Student: The target is a YdeI/OmpD-associated family protein from Reinekea: MKKKITTIEEYFTIGCGRCEKGSTPDCKVHTWAQELAMLRQIALSAGLVEELKWSQPCYTYQGTNIVIVSAFKQHAIMTFFKGSLLKDPENILHKPGPNSESGRVAKFTSVDDIKKYKNVLAGYIQEGIELVRAGKKVEKNTEKYVMPEELLVALESDPEFFEAFEQLTPGRQRSYFLHVSSAKQSKTRSTRALKIKPKVISGLGFNEYQKG

The starting antibody Fv, numbered sequentially along each chain, is: VH: DVQLQESGPSLVKPSQTLSLTCSVTGDSVTSNVYSWIRKFPGNRLEYMGYVAYDGGTYYNPSLKSRISITRDTSKNQYYLDLNSVTTEDTATYYCANFGLSYWGQGTLVTVSA VL: DIVLTQSPATLSVTPGNSVSLSCRASQSLVDMLHWYQQKSHESPRLLIKYATKLESGIPSRFSGSGSGTDFTLSINSVETEDFGMYFCQQALNQLLTFGGGTKLEIK

Predicted complex (target, then binder):
Amino acid sequence: MKKKITTIEEYFTIGCGRCEKGSTPDCKVHTWAQELAMLRQIALSAGLVEELKWSQPCYTYQGTNIVIVSAFKQHAIMTFFKGSLLKDPENILHKPGPNSESGRVAKFTSVDDIKKYKNVLAGYIQEGIELVRAGKKVEKNTEKYVMPEELLVALESDPEFFEAFEQLTPGRQRSYFLHVSSAKQSKTRSTRALKIKPKVISGLGFNEYQKG
Amino acid sequence: DVQLQESGPSLVKPSQTLSLTCSVTGDSVTSNVYSWIRKFPGNRLEYMGYVAYDGGTYYNPSLKSRISITRDTSKNQYYLDLNSVTTEDTATYYCANFGLSYWGQGTLVTVSA
Amino acid sequence: DIVLTQSPATLSVTPGNSVSLSCRASQSLVDMLHWYQQKSHESPRLLIKYATKLESGIPSRFSGSGSGTDFTLSINSVETEDFGMYFCQQALNQLLTFGGGTKLEIK
């Protein structure tokens, strides 16, 4: 059981505490420490409120999630929760997976790349803020197939889990969307998102069981 | 409302183990990452290490063969043990949270024969 | 290790004048630098986090600036209570390191 961090300072200095290498020199937060600090600076300079959600630094406007900053093995990333609604004229936003409908990620491997796109990222954040002011939400599929934010965060934090989830059929993926999203509280949705990993790794939908 | 208080001997002989206690009030020792820092004569500050929520530790590489940081959750305390001390370990020792936003009052430990 | 070099080592000032203290890092910290004050027989007191963010309860005459490798703590109109040691500290990685300090003393 991995220990959760409790402060933003811990995330950026110690590590996320969510992976096997958390709180060690080999944590991926340390690999991308300068990049993460710069992405954080961009989010704060845009006027977002910094909150620790899902043991990760999340940046909000009027209580609505706008971006999260995180590290993968290969990149530092900024994830835009309303990414599908952003125009992205610079074409730097990517789906975190082929079946992701709302979230989009910008990936970076150097401070110089983040500097190059600093104003672009700030503009995308401002666009996200304006979407909140206008009351715009990611349009849900009439069949409730929108990936819950808590599931997106769980998948982004765990490449093995994410790859396995992407290998599932759309119907199997939907079963997990429904299971996670049916919880009223974000804490419960986060718990559900983490608990489904073994079943997802086995290639099963939520209502299926392991072949013995 | 979190308060930290160092306690322990003020004098330790060379080659012995320096052992200090930090008593935490107003919070659980398992609710934060807690640190030890020392200040040498001449005002040089050195971060010594921390103990985290699950009891995991990090130690300054310059001390890692001699240092141990532990805790007792039932007493709400955490501890510093520094083995094989020399006169160069004479310093004021502080406990603090990881963010170093609140500190104990510090305790001077002199290492002298 | 990330080395922080503070200058000057000692700064003598008449109360009412303004001063700037320098901290230079051996590698880019972005904004992951904090400033502390320590008066005689007291524990360090956090003044500024992340290069520029003034801590609650710290007088507005204190301010921080800089990013990357060069950082400055400024005190506008020094008061007699401001004399003491000032330290910068980096938080980019978990081996936290401090500068050698600047002593601010009465001229």
């Amino acid at each position: 059981m991995k220990k959760k961090i409790t402060t933003i300072e811990e995330y950026f200095t110690i590590g996320c505490g969510r992976c096997e290498k958390g709180s060690t020199p080999d944590c991926k937060v340390h690999t991308w420490a300068q990049e993460l600090a710069m992405l954080r600076q961009i989010a704060l300079s845009a006027g977002l409120v910094e909150e620790l959600k899902w043991s990760q630094p999340c940046y909000t406007y009027q209580g609505t999630n706008i971006v999260i900053v995180s590290a993968f093995k290969q990149h530092a990333i900024m994830t835009f929760f309303k990414g599908s609604l952003l125009k992205d004229p610079e074409n730097i936003l990517h789906k975190p997976g082929p079946n992701s409908e709302s979230g989009r990620v910008a990936k970076f491997t150097s401070v110089d790349d983040i500097k190059k796109y600093k104003n672009v990222l700030a503009g995308y954040i401002q666009e996200g803020i304006e979407l909140v002011r206008a009351g715009k939400k990611v349009e849900k599929n009439t069949e409730k197939y929108v990936m819950p934010e808590e599931l997106l965060v769980a998948l982004e934090s765990d490449p093995e889990f994410f790859e396995a989830f992407e290998q599932l059929t759309p119907g199997r993926q939907r079963s997990y969307f429904l299971h996670v999203s049916s919880a009223k509280q974000s804490k419960t949705r986060s718990t559900r998102a983490l608990k489904i990993k073994p079943k997802v790794i086995s290639g099963l939908g939520f209502n299926e069981y392991q072949k013995g | 409302d979190v308060q930290l208080q160092e306690s322990g001997p003020s004098l330790v002989k060379p080659s012995q183990t320096l052992s200090l206690t930090c008593s935490v009030t107003g919070d659980s020792v398992t609710s934060n990452v807690y640190s030890w820092i020392r200040k040498f004569p001449g005002n040089r500050l050195e971060y010594m290490g921390y103990v985290a929520y699950d009891g995991g530790t990090y130690y300054n590489p310059s001390l890692k063969s001699r240092i141990s940081i532990t805790r007792d959750t039932s007493k709400n305390q955490y501890y510093l043990d520094l083995n094989s001390v020399t006169t160069e370990d004479t310093a004021t020792y502080y406990c603090a949270n990881f963010g170093l936003s609140y500190w104990g009052q510090g305790t001077l430990v002199t290492v002298s024969a | 290790d990330i080395v922080l070099t503070q200058s000057p080592a000692t700064l003598s000032v008449t109360p009412g004048n303004s001063v700037s203290l320098s901290c230079r890092a051996s590698q880019s910290l972005v904004d992951m630098l904090h400033w502390y004050q320590q008066k005689s027989h007291e524990s360090p007191r956090l003044l500024i986090k992340y290069a520029t963010k003034l801590e609650s309860g710290i007088p507005s005459r204190f301010s921080g600036s800089g990013s990357g490798t060069d950082f400055t703590l400024s005190i506008n109109s020094v008061e007699t209570e401001d004399f003491g040691m000032y330290f910068c500290q980096q938080a980019l990685n978990q081996l936290l390191t401090f500068g050698g300090g600047t002593k601010l003393e009465i001229k």

Tutor: Every structure and change in binding we discuss is predicted, not measured.

Student: Does heavy D54->F / light S28->P / light L96->I compromise predicted binding relative to the starting design?

Tutor: Yes, severely, so the start remains the incumbent, our best so far. There, heavy D54 lies against target K3, the light S28 backbone hydrogen-bonds to target Q34, and light L96 grazes target T13. The variant has no reliable pose, and no single replacement can be blamed.

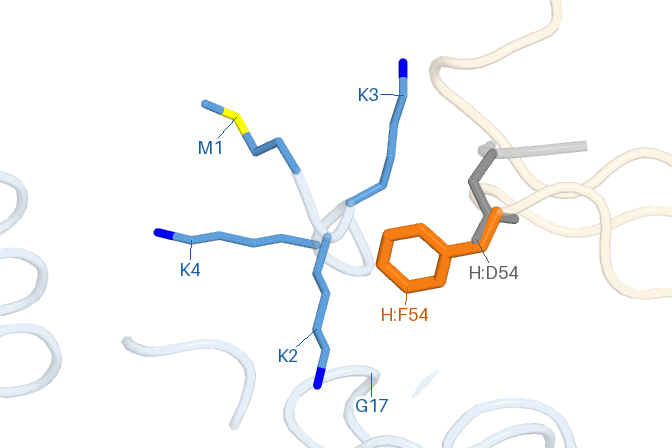
Heavy D54->F near target M1, K2, K3 and K4, with the old side chain gray, the new orange and target residues blue. Only one of the repeated predictions is pictured each time, with dashes for its possible hydrogen bonds; the discussion ignores those that don't recur across predictions.

Student: Is heavy D54->E likely to be harmful to binding?

Tutor: No, likely beneficial, and this variant becomes the incumbent. The CDR-H2 glutamate keeps the contact with target K3 and also reaches M1, while light D31 gains a salt bridge to target R40. A longer acidic side chain may better suit the target's lysine-rich N-terminus.

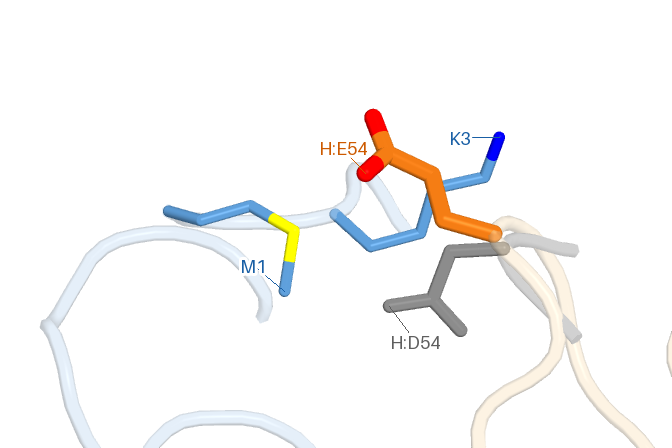
Heavy D54->E beside target M1 and K3.

Student: Does heavy F98->L cost us any predicted binding?

Tutor: No, it gains binding in the model, and we keep it. Both side chains at this CDR-H3 position rest against target E10, T13 and I14, so leucine may simply fit that helix better. Elsewhere, heavy E54 gains a hydrogen bond to the target K3 backbone, while the light A91 backbone loses one to target T13.

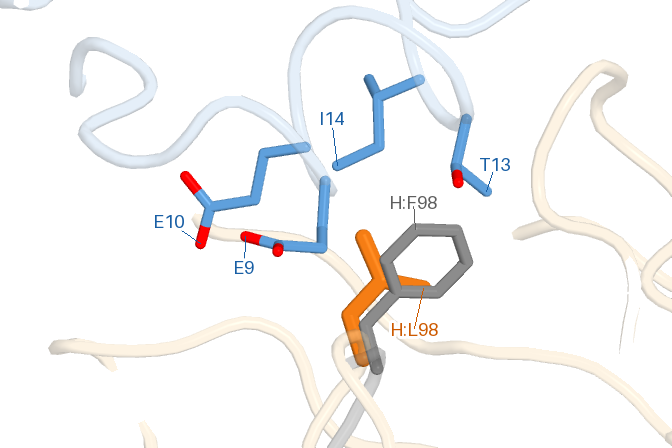
Heavy F98->L with target E9, E10, T13 and I14.

Student: Would you expect heavy Y53->Q / heavy L98->Y / light Y50->F to loosen the binder's hold?

Tutor: Yes, I expect it to loosen greatly. Heavy Q53 still touches target K3 but lacks tyrosine's hydrogen bonds to T6 and E10. Heavy Y98 bonds to the target T13 backbone but leaves E10, and light F50 has no hydroxyl to bond with target E9. Those lost polar contacts may matter, though their effects are inseparable here.

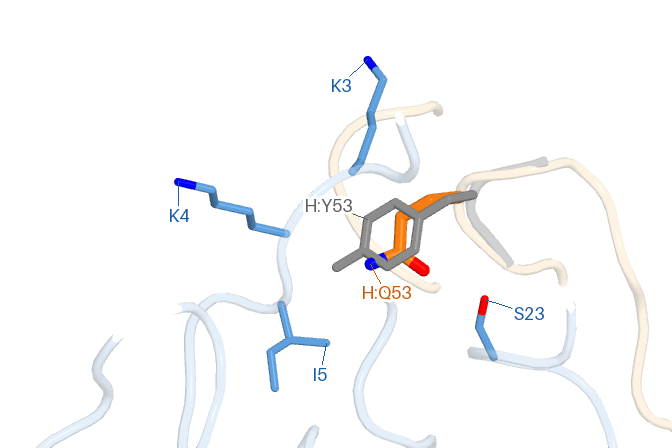
Heavy Y53->Q near target K3, K4, I5 and S23, with the old binder laid onto the new pose.

Student: Does heavy V33->A / heavy E54->S / light Q94->W compromise predicted binding relative to the incumbent?

Tutor: Yes, badly. In the incumbent, heavy V33 covers target E10 and I14, heavy E54 bonds to the target K3 backbone, and light Q94 to the target T13 backbone. Shrinking two side chains and enlarging the third could disturb all these, but there is no dependable pose to inspect.

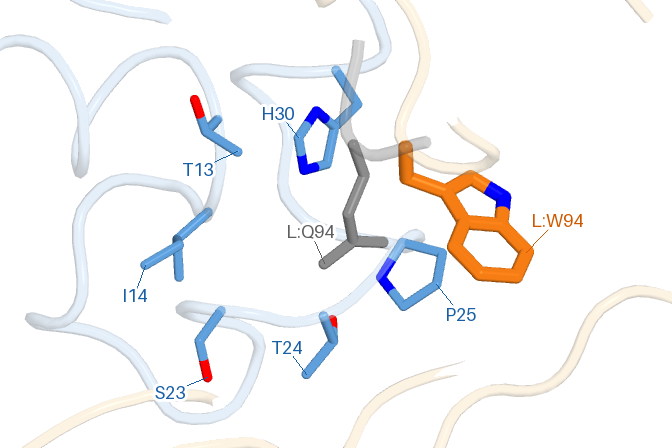
Light Q94->W among target T13, I14, S23, T24, P25 and H30.

Student: Is heavy G56->S likely to harm binding?

Tutor: No, likely neutral, so the incumbent stays. This CDR-H2 glycine has no lasting contact, and serine only brushes target S23, apparently too lightly to matter.

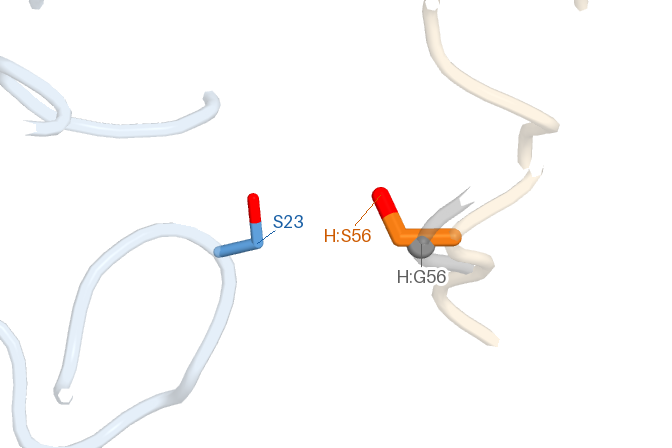
Heavy G56->S beside target S23.

Student: Does heavy Y50->F / light M32->N / light L92->A cost us anything in modelled binding?

Tutor: Yes, much is predicted to be lost, and the pose becomes uncertain. In the incumbent, heavy Y50 sits against target T13 and I14, light M32 against target F12 and A37, and light L92 against target A33 and Q34. The light replacements remove hydrophobic surface from these helices, a plausible cause, though the missing tyrosine hydroxyl could also contribute.

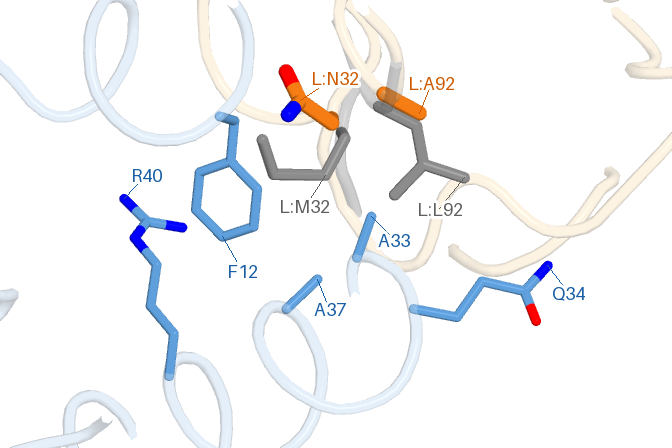
Light L92->A and light M32->N near target F12, A33, Q34, A37 and R40, with the variant laid onto the earlier design's pose.

Student: Would you expect heavy L98->P to loosen the hold?

Tutor: Yes, the predicted hold is far weaker. Leucine covers target E10, T13 and I14, whereas proline only skims E10. It probably leaves this spot underfilled, and its constrained backbone may reshape CDR-H3.

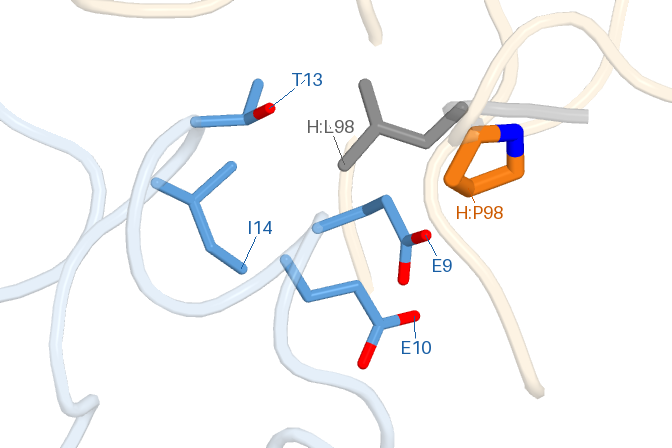
Heavy L98->P with target E9, E10, T13 and I14.

Student: Does heavy A52->D / heavy Y53->K / light L96->K compromise predicted binding relative to the incumbent?

Tutor: No, it's a predicted improvement, and all three carry forward. Heavy A52 hardly meets target I14, whereas aspartate forms a salt bridge with target K3. Heavy K53 keeps tyrosine's hydrogen bond to target T6, bonds to the K4 backbone and makes a salt bridge with E10. Light K96, in CDR-L3, turns a faint contact with target T13 into a hydrogen bond. Heavy Y50 also gains a bond to target S23. Matching opposite charges probably helps, but the credit belongs to the set.

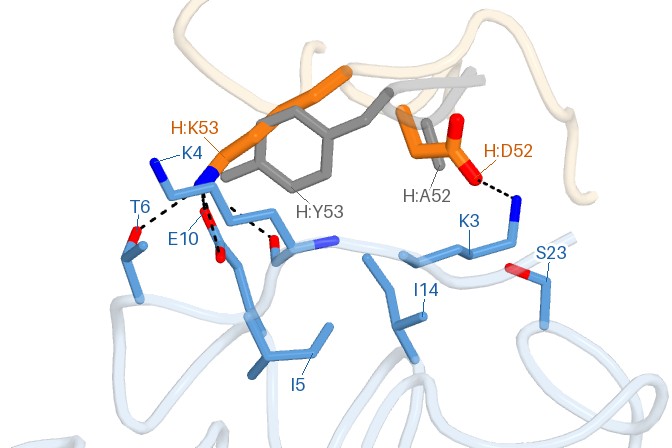
Heavy Y53->K and heavy A52->D among target K3, K4, I5, T6, E10, I14 and S23.

Student: Is light K49->R likely to be harmful to binding?

Tutor: No, likely neutral, and we keep lysine. Either residue at this framework position forms a salt bridge with target E9, suggesting that the charge matters more than the shape.

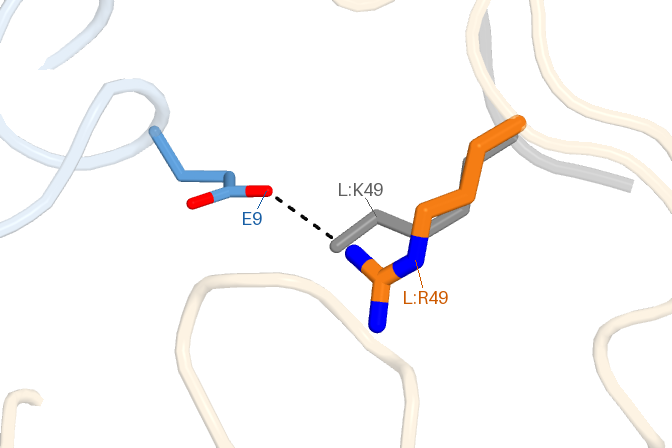
Light K49->R beside target E9.

Student: Does light Q94->W on its own cost us any predicted binding?

Tutor: Yes, the computed loss is large. This CDR-L3 glutamine hydrogen-bonds to the backbones of target T13 and S23 and nestles against H30. Tryptophan contacts target T13 and P25 but makes neither bond, and heavy Y50 loses its bond to target S23. Bulk seems a poor substitute for an amide here.

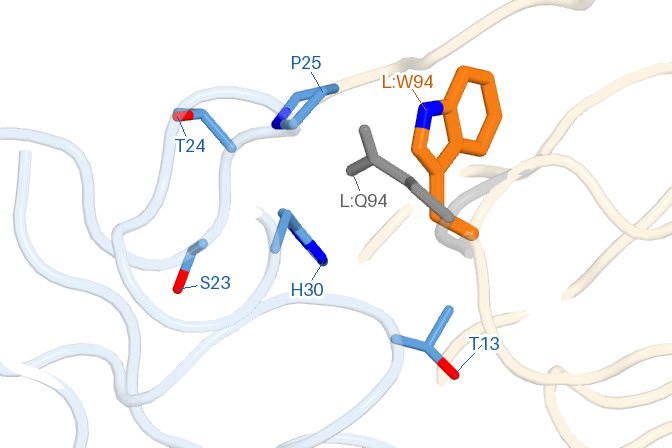
Light Q94->W with target T13, S23, T24, P25 and H30.

Student: Would you expect light D31->N to loosen the hold?

Tutor: Yes, I expect it to loosen sharply. This CDR-L1 aspartate forms a salt bridge with target R40, while asparagine, similar in size but neutral, rests against target Q41 instead. Light Y50 gains a hydrogen bond to target R40, which apparently cannot make up for the charge.

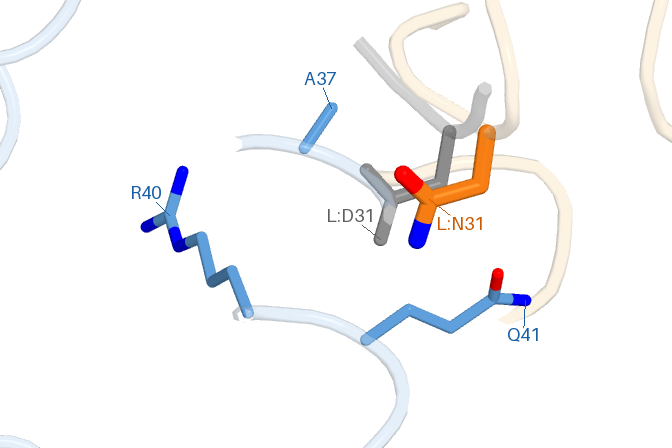
Light D31->N near target A37, R40 and Q41.

Student: Does light Y50->S / light L92->D / light Q94->D compromise predicted binding relative to the incumbent?

Tutor: Yes, drastically, and no trustworthy pose emerges. In the incumbent, light Y50 of CDR-L2 lies against target I8 and R40 and bonds to E9, which serine is probably too short to do. The aspartates put charge where light L92 supplies hydrophobic contact and light Q94 bonds to the target backbone. Any of these could contribute.

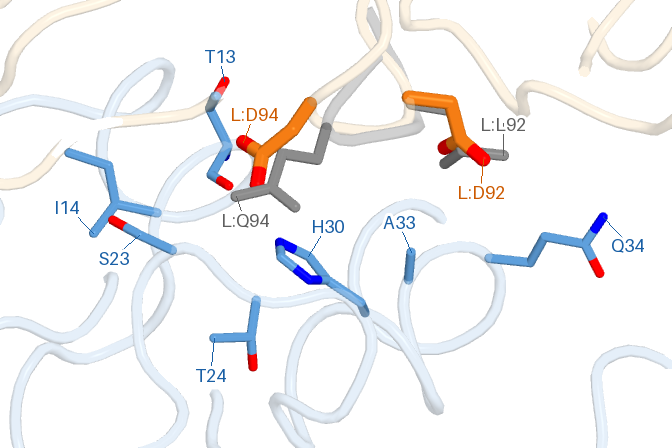
Light Q94->D and light L92->D near target T13, I14, S23, H30, A33 and Q34, with the variant laid onto the earlier design's pose.

Student: Is heavy K53->Y / heavy E54->D / heavy L98->F likely to harm binding?

Tutor: Yes, likely very harmful. These restore starting residues. Heavy Y53 bonds to target T6 and E10 but cannot form lysine's salt bridge, and both it and heavy D54 lack the incumbent's bonds to the target K4 backbone. Heavy F98 touches more of the helix, and light K96 gains a salt bridge with target E9, but these apparently do not compensate.

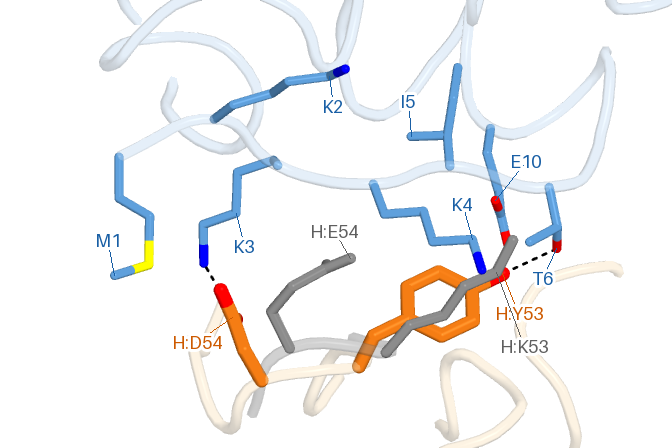
Heavy K53->Y and heavy E54->D with target M1, K2, K3, K4, I5, T6 and E10.

Student: Which design is best overall?

Tutor: The one with heavy A52->D / heavy Y53->K / heavy D54->E / heavy F98->L / light L96->K. It is predicted to bind far better than the start, with a confidently modelled interface: VH: DVQLQESGPSLVKPSQTLSLTCSVTGDSVTSNVYSWIRKFPGNRLEYMGYVDKEGGTYYNPSLKSRISITRDTSKNQYYLDLNSVTTEDTATYYCANLGLSYWGQGTLVTVSA VL: DIVLTQSPATLSVTPGNSVSLSCRASQSLVDMLHWYQQKSHESPRLLIKYATKLESGIPSRFSGSGSGTDFTLSINSVETEDFGMYFCQQALNQLKTFGGGTKLEIK

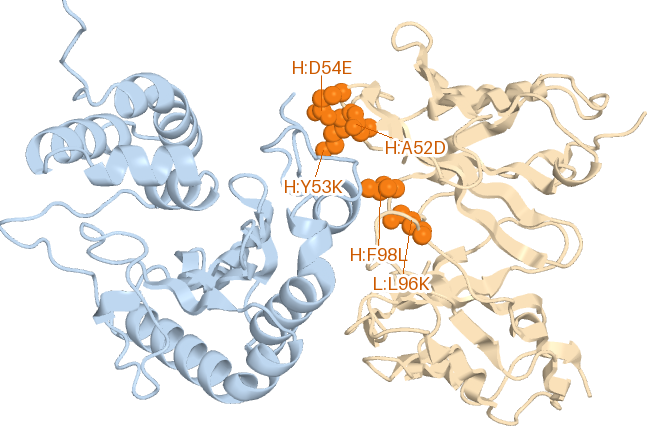
The whole final complex, with the target pale blue, the binder pale orange and side chains that differ from the start as orange spheres.

Student: What does this target want from a binder?

Tutor: The predictions favor matched charges around hydrophobic contacts. That means acidic heavy D52 and E54 at the target's N-terminus, heavy K53 opposite target E10, light D31 opposite target R40, and lysine or arginine at light 49 for target E9. They favor leucine at heavy 98 and glutamine at light 94 for its bonds to the target backbone, with light K96 bonding to target T13.

Heavy V33 and Y50 and light M32, Y50 and L92 cover the target's helices and seem worth keeping, though they are only ever replaced in combinations. The clearest things to avoid are proline at heavy 98, tryptophan at light 94 and losing the charge at light 31.